Designing an antibody Fv against Darcynin 1

The target is Darcynin 1, from Cytophagales: MYTIFVLYQALPAWLSLSRSQREAFFDRKTTPLFARFEQEVQVRLFDAEAFHARFSDVMMISCNDLNQYYVFMEALRDTELFSKPYIEVKEVIVTRENGFKPFGKVGG

The starting binder is an antibody Fv: VH: QVQLVQSGAEVKKPGSSVKVSCKASGGSFSNSPFHWVRQAPGQGLEWIGRIIVFAGFTNYNQKFKGRATITADKSTSTAYMELSSLRSEDTAVYYCARSPISAHLRLQYWGQGTLVTVSS VL: QIQLTQSPSSLSASVGDRVTITCSASSSIDAVYWYQQKPGKAPKAWIYYTSRLASGVPSRFSGSGSGTDYTLTISSLQPEDFATYYCQQGYDGLYTFGGGTKVEIK

In silico complex, binder last:
């Protein structure tokens, strides 16, 4: 299983939105997109602004196949998150969950 | 495993209010919405509204705007739906329902239902 | 607010028949969600995101559609399929159910 951490900064266009406008964007764009890809990815969002200077948020994406991650990200790039833009990606960290286990299973 | 346990049946007079509770166990209380859905005798399902507990975001069916209030209490893992100015046509079974994490459009988990009877 | 119209409102069919239920949206949506409800019970999630079967749902059930027109199909009706079926959508954070289709076994 792969876990991908997308570290991103919320941009002025997003920060200038009212709370109501941010809610509308989630309901209109984000929620349907996450529902569309529910079988392919599980997405968790984290607020990081209080802890880090370079990025404000983390998107944690779990999937079994990196092609599933790729298709999800292509769909996400078609939204105002990237076209306005509302966010700027600072870093993408791709990991394999328990990727060490098959090679470290000697003493068990 | 998510479980939703609702408060017991109520009998109410027209013009009064009712507050139905839904206690959640298992899963994350804050990360996915609570929905309220009702079903009058012999009728279909009718969405009342939802709350996203983490942010306190609420949306309501226009039909119930002004009469329905949905709230949540994180300390007790309980969501509430209050309906005011009750009429006989508000007699129904009231369900709470929850979505999975990141799949907010799917009403996956359902409470047992609460019968509210409005009679003079 | 998007309205969902289900058709038919009720039907009777024999064991083994192919049954089709339709759900029409008043404007374009991305997907519908289907629920099965038996008398005296809470609804159960049955088909999600138009075509994906919930856990434990028999493979004789299928869903399809796009835009405004969606269907639930039972390829070979079984006695345990007696229930009312509802479609649902939640586009723009405002959720609606169809009026329901009651399926009766002859």
């Amino acid at each position: 299983m792969y876990t991908i951490f997308v570290l991103y900064q919320a941009l002025p266009a997003w920060l200038s939105l009212s709370r109501s406008q941010r809610e509308a964007f989630f309901d209109r764009k984000t929620t349907p997109l996450f529902a569309r890809f529910e079988q392919e990815v599980q997405v968790r969002l984290f607020d990081a602004e209080a802890f880090h200077a370079r990025f404000s948020d983390v998107m944690m994406i779990s999937c079994n196949d990196l092609n599933q991650y790729y298709v999800f990200m292509e769909a996400l790039r078609d939204t105002e998150l990237f076209s306005k833009p509302y966010i700027e990606v600072k870093e993408v960290i791709v990991t394999r969950e328990n990727g060490f286990k098959p090679f470290g299973k000697v003493g068990g | 495993q998510v479980q939703l346990v609702q408060s017991g049946a109520e009998v109410k007079k027209p013009g009064s209010s009712v507050k139905v509770s839904c206690k959640a166990s298992g899963g994350s209380f804050s990360n996915s919405p609570f929905h309220w859905v009702r079903q009058a005798p012999g009728q279909g399902l009718e969405w009342i509204g939802r709350i996203i507990v983490f942010a306190g975001f609420t949306n309501y069916n226009q039909k119930f705007k002004g009469r329905a209030t949905i709230t949540a209490d994180k300390s007790t893992s309980t969501a509430y739906m209050e309906l005011s100015s009750l009429r006989s046509e508000d007699t129904a079974v009231y369900y709470c329902a929850r979505s999975p994490i990141s799949a907010h459009l799917r009403l996956q988990y359902w409470g047992q239902g609460t019968l509210v009877t409005v009679s003079s | 607010q998007i309205q969902l119209t289900q058709s038919p409102s009720s039907l009777s069919a024999s064991v083994g028949d192919r049954v089709t239920i339709t759900c029409s949206a008043s404007s374009s949506i991305d997907a519908v969600y289907w629920y099965q409800q038996k008398p005296g019970k809470a609804p159960k999630a049955w088909i999600y995101y138009t075509s994906r079967l919930a856990s434990g749902v028999p493979s004789r059930f299928s869903g399809s559609g796009s835009g405004t027109d969606y269907t639930l199909t039972i390829s070979s009706l079984q006695p345990e399929d007696f229930a009312t079926y509802y479609c649902q959508q939640g586009y723009d954070g405002l959720y609606t159910f169809g009026g329901g289709t009651k399926v009766e076994i002859k």

HC and LC mark the binder's heavy and light chains, each numbered sequentially. Nothing here is measured in a lab: structures and binding effects alike are computed predictions.

The site is largely helical and rich in charge. In the starting model, HC Arg50, HC Arg106 and LC Asp92 form salt bridges with target Asp27, Glu38 and Arg28, respectively. HC Phe57 lies against target Arg19 and Glu23, HC Leu105 covers target Thr31 and Ala35, and CDR-L2 meets target Ala35, Arg36 and Gln39. Each candidate is made from, and compared with, the best design so far, called the parent.

1. If the variant with HC F54Y and A55F were made, would it lose grip on the target? Prediction: No, its grip would tighten. In CDR-H2, HC Phe54 has no lasting contact, whereas tyrosine lies along target Leu45, Phe46 and Asp47, hydrogen bonding to the backbone of the last two and to target Asp57. HC Phe55 keeps alanine's backbone hydrogen bond to target Arg19 and adds packing against target Phe26 and Leu45. The hydroxyl, the added ring or both may be responsible. This candidate becomes the parent.

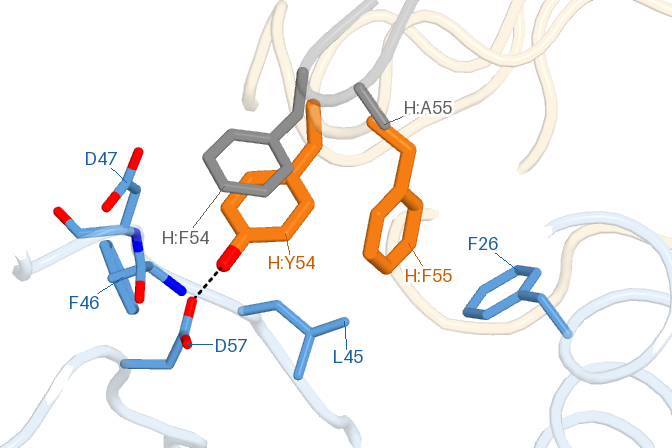
HC F54Y and A55F near target Phe26, Leu45, Phe46, Asp47 and Asp57, with old side chains overlaid in gray, new ones in orange and target residues in blue. Only one of the repeated predictions is pictured each time, with dashes for its possible hydrogen bonds; the discussion ignores those that don't recur across predictions.

2. Should we expect HC R50H to boost binding? Prediction: No, expect a steep decline. HC Arg50, in CDR-H2, pairs with target Asp27, and with histidine there the binder cannot be placed reliably. Histidine is shorter and mostly uncharged, so it probably cannot sustain the salt bridge. The parent stays.

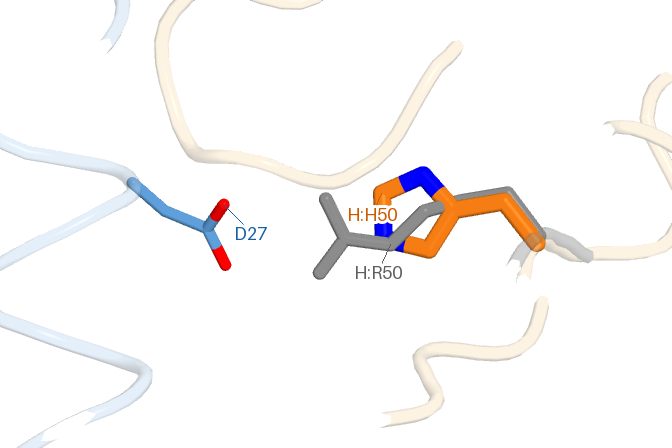
HC R50H, overlaid on the parent's pose, beside target Asp27.

3. Does HC A103G render the binder less effective at binding the target? Prediction: No, more effective. HC Ala103, in CDR-H3, rests against target Glu38. Glycine only grazes that residue, and HC Ser102 loses its contact with target Val43. These losses do not explain the gain, though glycine's backbone freedom may let the loop settle more comfortably. The mutation is carried forward.

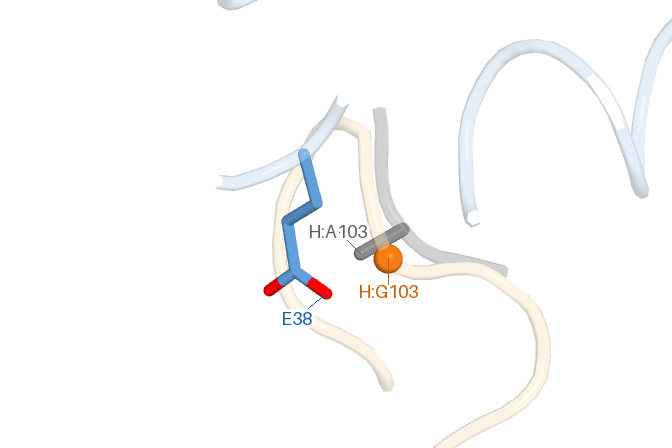
HC A103G beside target Glu38.

4. Does HC F57I strengthen or weaken the complex with the target? Prediction: It weakens it greatly. The ring of HC Phe57, in CDR-H2, lies across target Arg19, Arg22 and Glu23. With isoleucine, the binder adopts a different pose, placing this residue against target Leu66 and Asn67. A flat ring may cover the long, charged side chains of the original patch better than a branched group can. The parent is unchanged.

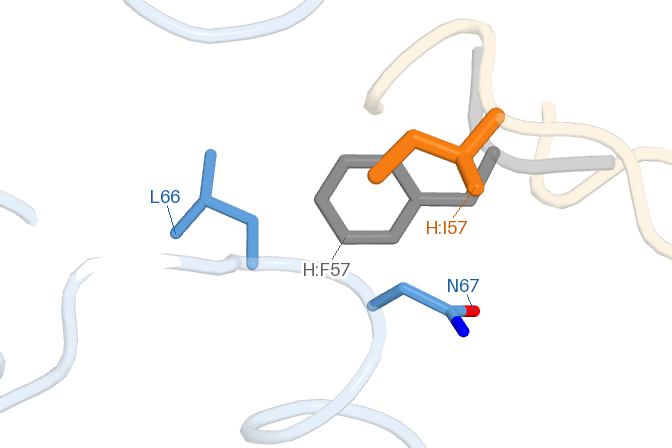
HC F57I with target Leu66 and Asn67, the parent overlaid on the candidate's pose.

5. What happens to binding in the HC H104P variant? Prediction: It likely goes up. This CDR-H3 position trades histidine's contact with target Phe26 for proline's with target Thr31. Meanwhile, HC Ile101 leaves target Arg44, and LC Tyr48 loses its hydrogen bond to target Gln39. Proline restricts the backbone and may hold the loop in a shape that repays those losses. The candidate is the new parent.

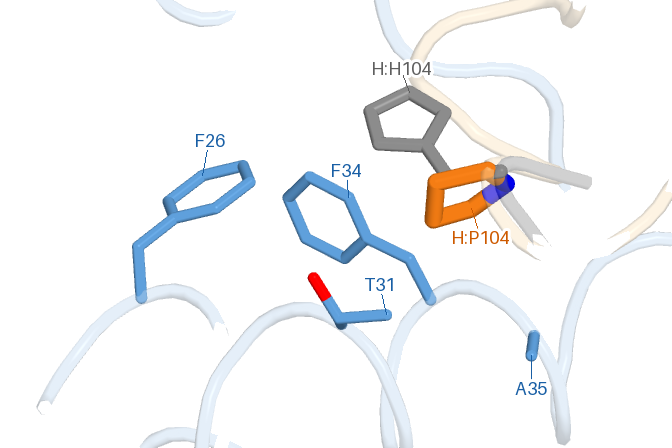
HC H104P among target Phe26, Thr31, Phe34 and Ala35.

6. If the HC G103D variant were made, would it lose grip on the target? Prediction: Yes, its grip would loosen sharply. HC Gly103 sits just within reach of target Glu38, and the aspartate candidate yields no dependable pose. Repulsion between neighboring negative charges is a plausible cause, as is the loss of glycine's flexibility. Glycine stays.

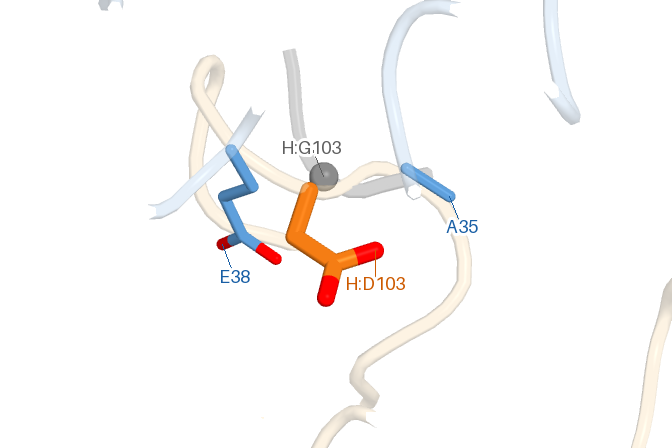
HC G103D, overlaid on the parent's pose, near target Ala35 and Glu38.

7. Should we expect HC S102H to boost binding? Prediction: No, expect a large drop. In the current parent, HC Ser102 of CDR-H3 fits against Gln42 and Val43 on a target strand. Histidine merely brushes target Phe34 and Val43, while HC Phe57 gains contact with target Arg19 and loses target Phe26. The imidazole ring may be too bulky for the place serine occupies. The mutation is dropped.

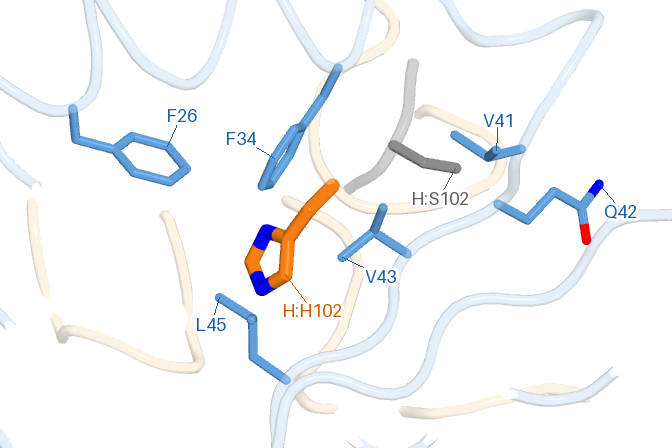
HC S102H with nearby target residues, including Phe34, Gln42 and Val43.

8. Does HC P33V make the binder less effective against the target? Prediction: No, much more effective. Neither proline nor valine at this CDR-H1 position keeps a contact with the target, although HC Pro104 now reaches target Phe34. The effect seems indirect: replacing proline frees the backbone and restores an amide hydrogen, which could help neighboring loops settle. Valine joins the parent.

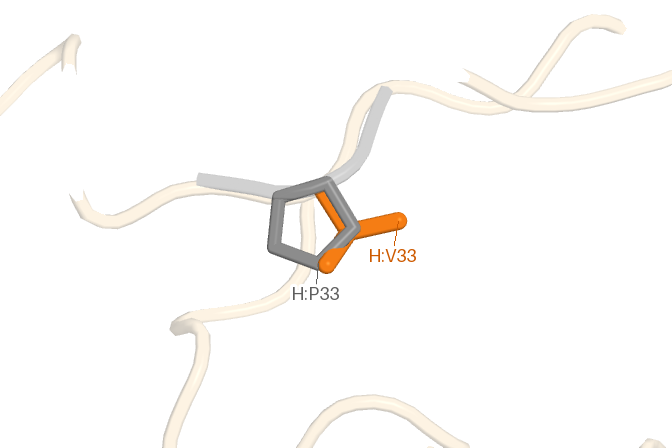
HC P33V, with no target residue close enough to draw.

9. Do HC I101M and S102Q together strengthen or weaken the complex? Prediction: They weaken it severely. In the parent's CDR-H3, HC Ile101 meets target Phe26, and HC Ser102 meets target Gln42 and Val43. The candidate's placement is too uncertain to read contacts from. Crowding at HC position 102 would fit the histidine result, but methionine could also contribute. Neither mutation is kept.

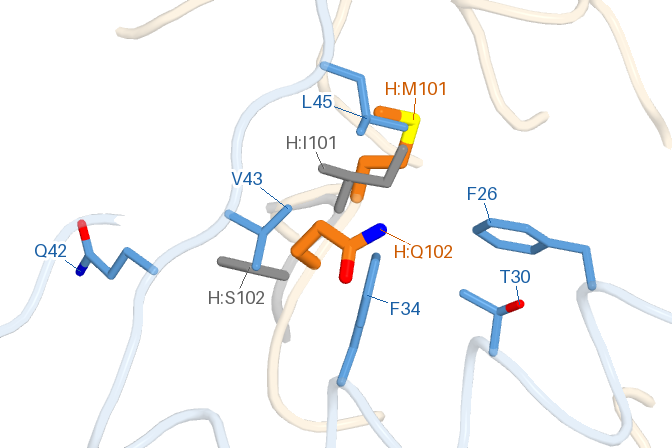
HC I101M and S102Q, overlaid on the parent's pose, near target Phe26, Phe34, Gln42 and Val43.

10. What happens to binding in the HC R106N variant? Prediction: It likely goes down a long way. HC Arg106, in CDR-H3, forms a salt bridge with target Glu38, while the shorter, neutral asparagine finds no stable partner. The pose shifts, with HC Ser102 losing target Gln42 and HC Pro104 losing target Thr31 and Phe34. This suggests that the charge pair helps position the whole loop. Arginine remains.

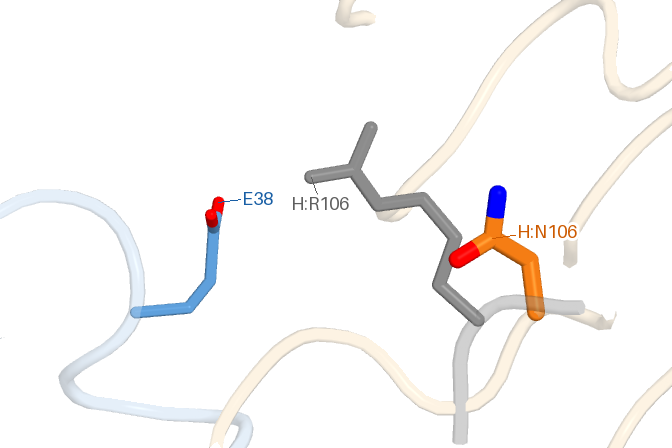
HC R106N with target Glu38.

11. If the variant with HC G103K and L105Y were made, would it lose grip on the target? Prediction: No, its grip would stay about the same. In CDR-H3, lysine leans on target Glu38, which glycine hardly reaches, and tyrosine adds target Pro32 to leucine's contacts with target Thr31 and Ala35. Other gains include a hydrogen bond from LC Tyr33 to target Glu38. However, LC Tyr48 leaves that glutamate, and LC Arg52 loses its hydrogen bond to the backbone of target Arg36. Gains and losses may cancel, and the two mutations' effects cannot be separated. The parent stands.

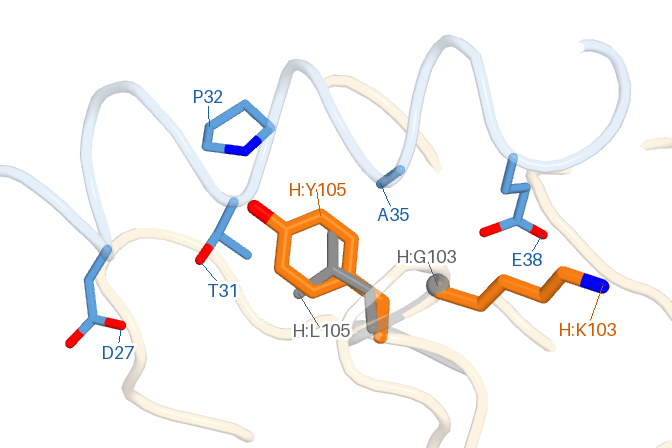
HC G103K and L105Y near target Thr31, Pro32, Ala35 and Glu38.

12. Should we expect HC F57N and T58Y to boost binding? Prediction: No, expect a decline. In CDR-H2, HC Phe57 now spans target Arg22, Glu23 and Phe26, of which asparagine retains only Glu23. HC position 58 just skims that glutamate as either threonine or tyrosine. Lost aromatic packing would agree with the HC F57I result, though the paired change leaves the cause open. Both mutations are set aside.

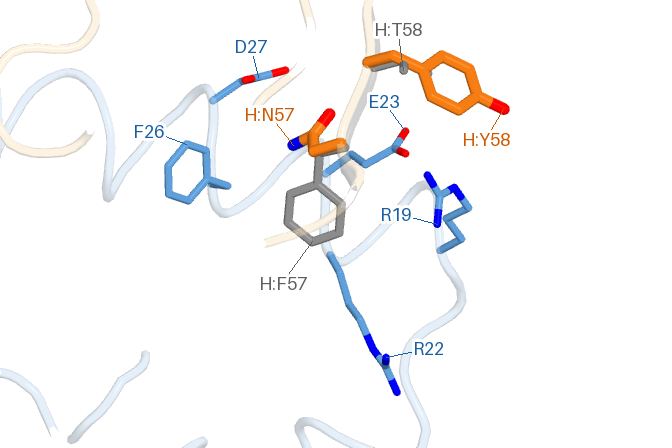
HC F57N and T58Y near target Arg22, Glu23 and Phe26.

13. Does HC R50L render the binder less effective at binding the target? Prediction: Yes, far less effective. Leucine has no charge with which to replace the CDR-H2 salt bridge to target Asp27, and no trustworthy pose emerges. Together with the histidine result, this points to a need for arginine's reach and positive charge. The parent keeps HC Arg50.

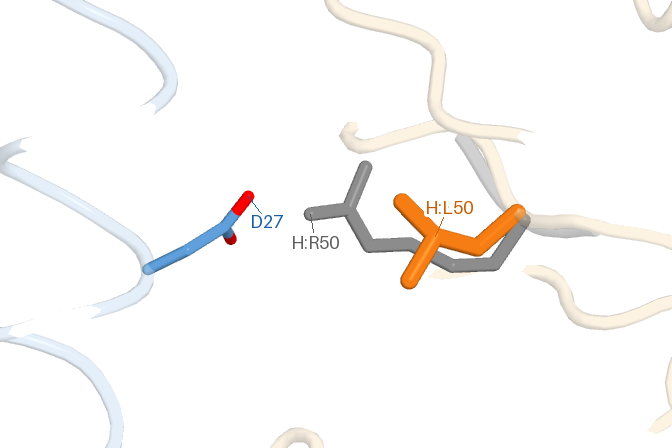
HC R50L, overlaid on the parent's pose, beside target Asp27.

14. Does HC F55S strengthen or weaken the complex with the target? Prediction: It weakens it. HC Phe55, in CDR-H2, covers target Phe26 and Leu45, whereas serine makes only glancing contact with target Arg19. Contacts appear elsewhere, including a hydrogen bond from HC Asn59 to target Asp27, but they apparently cannot make up for the lost hydrophobic packing. Phenylalanine is retained.

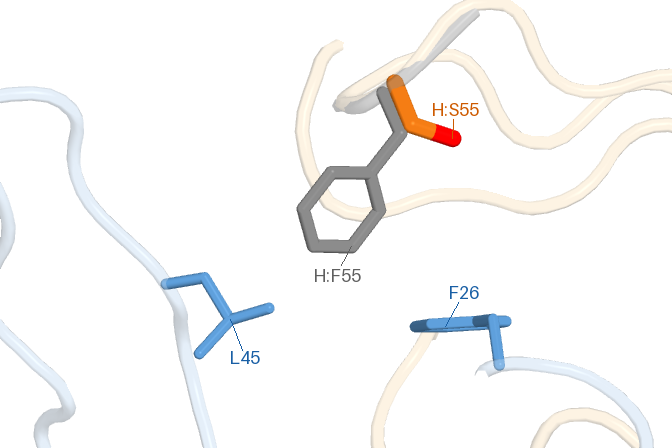
HC F55S beside target Phe26 and Leu45.

15. What happens to binding in the LC G93F variant? Prediction: It likely falls sharply. LC Gly93, in CDR-L3, scarcely meets target Asp27, while phenylalanine presses against target Asp27 and Arg28. HC Tyr54 also gains packing with target Asp47, and LC Arg52 a salt bridge with target Glu40. The added contacts do not explain the decline. Perhaps the loop needs glycine's flexibility, or the ring keeps water from charged groups. The parent is unchanged.

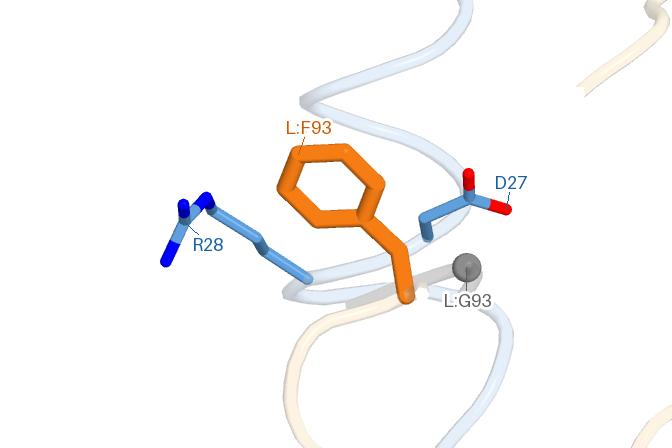
LC G93F beside target Asp27 and Arg28.

The best design overall is candidate 8, which carries HC P33V, F54Y, A55F, A103G and H104P. It is predicted to bind far better than the start, and its interface is modelled with confidence.

Its sequence is: VH: QVQLVQSGAEVKKPGSSVKVSCKASGGSFSNSVFHWVRQAPGQGLEWIGRIIVYFGFTNYNQKFKGRATITADKSTSTAYMELSSLRSEDTAVYYCARSPISGPLRLQYWGQGTLVTVSS VL: QIQLTQSPSSLSASVGDRVTITCSASSSIDAVYWYQQKPGKAPKAWIYYTSRLASGVPSRFSGSGSGTDYTLTISSLQPEDFATYYCQQGYDGLYTFGGGTKVEIK

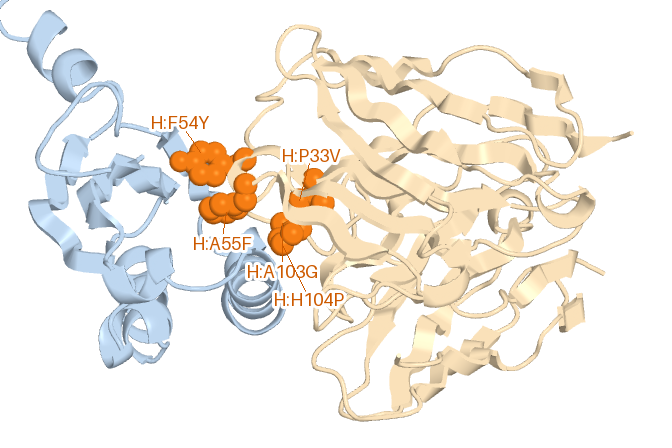
The whole final complex, with the target in pale blue, the binder in pale orange and side chains that differ from the start as orange spheres.

For this target, the predictions favor two long, positive anchors: HC Arg50 opposite target Asp27, and HC Arg106 opposite target Glu38. They also favor an aromatic CDR-H2. HC Tyr54 hydrogen bonds to the target's strands, HC Phe55 covers target Phe26 and Leu45, and HC Phe57 lies across target Arg22, Glu23 and Phe26.

In CDR-H3, the preferred combination is a small serine at HC 102, glycine at HC 103 and proline at HC 104, flanked by hydrophobic contacts from HC Ile101 and Leu105. Lysine at HC 103 with tyrosine at HC 105 is tolerated, without predicted gain. Just off the interface, valine is strongly preferred to proline at HC 33, while LC Tyr48, Tyr49 and Arg52 supply contacts along the target helix from Ala35 to Gln39.

The predictions argue against removing either arginine anchor, giving up the rings at HC 55 and 57, placing an acid at HC 103 beside target Glu38, or adding bulk at HC 102 or LC 93. Extra contacts alone are a poor guide to predicted binding here, probably because loop shape matters too.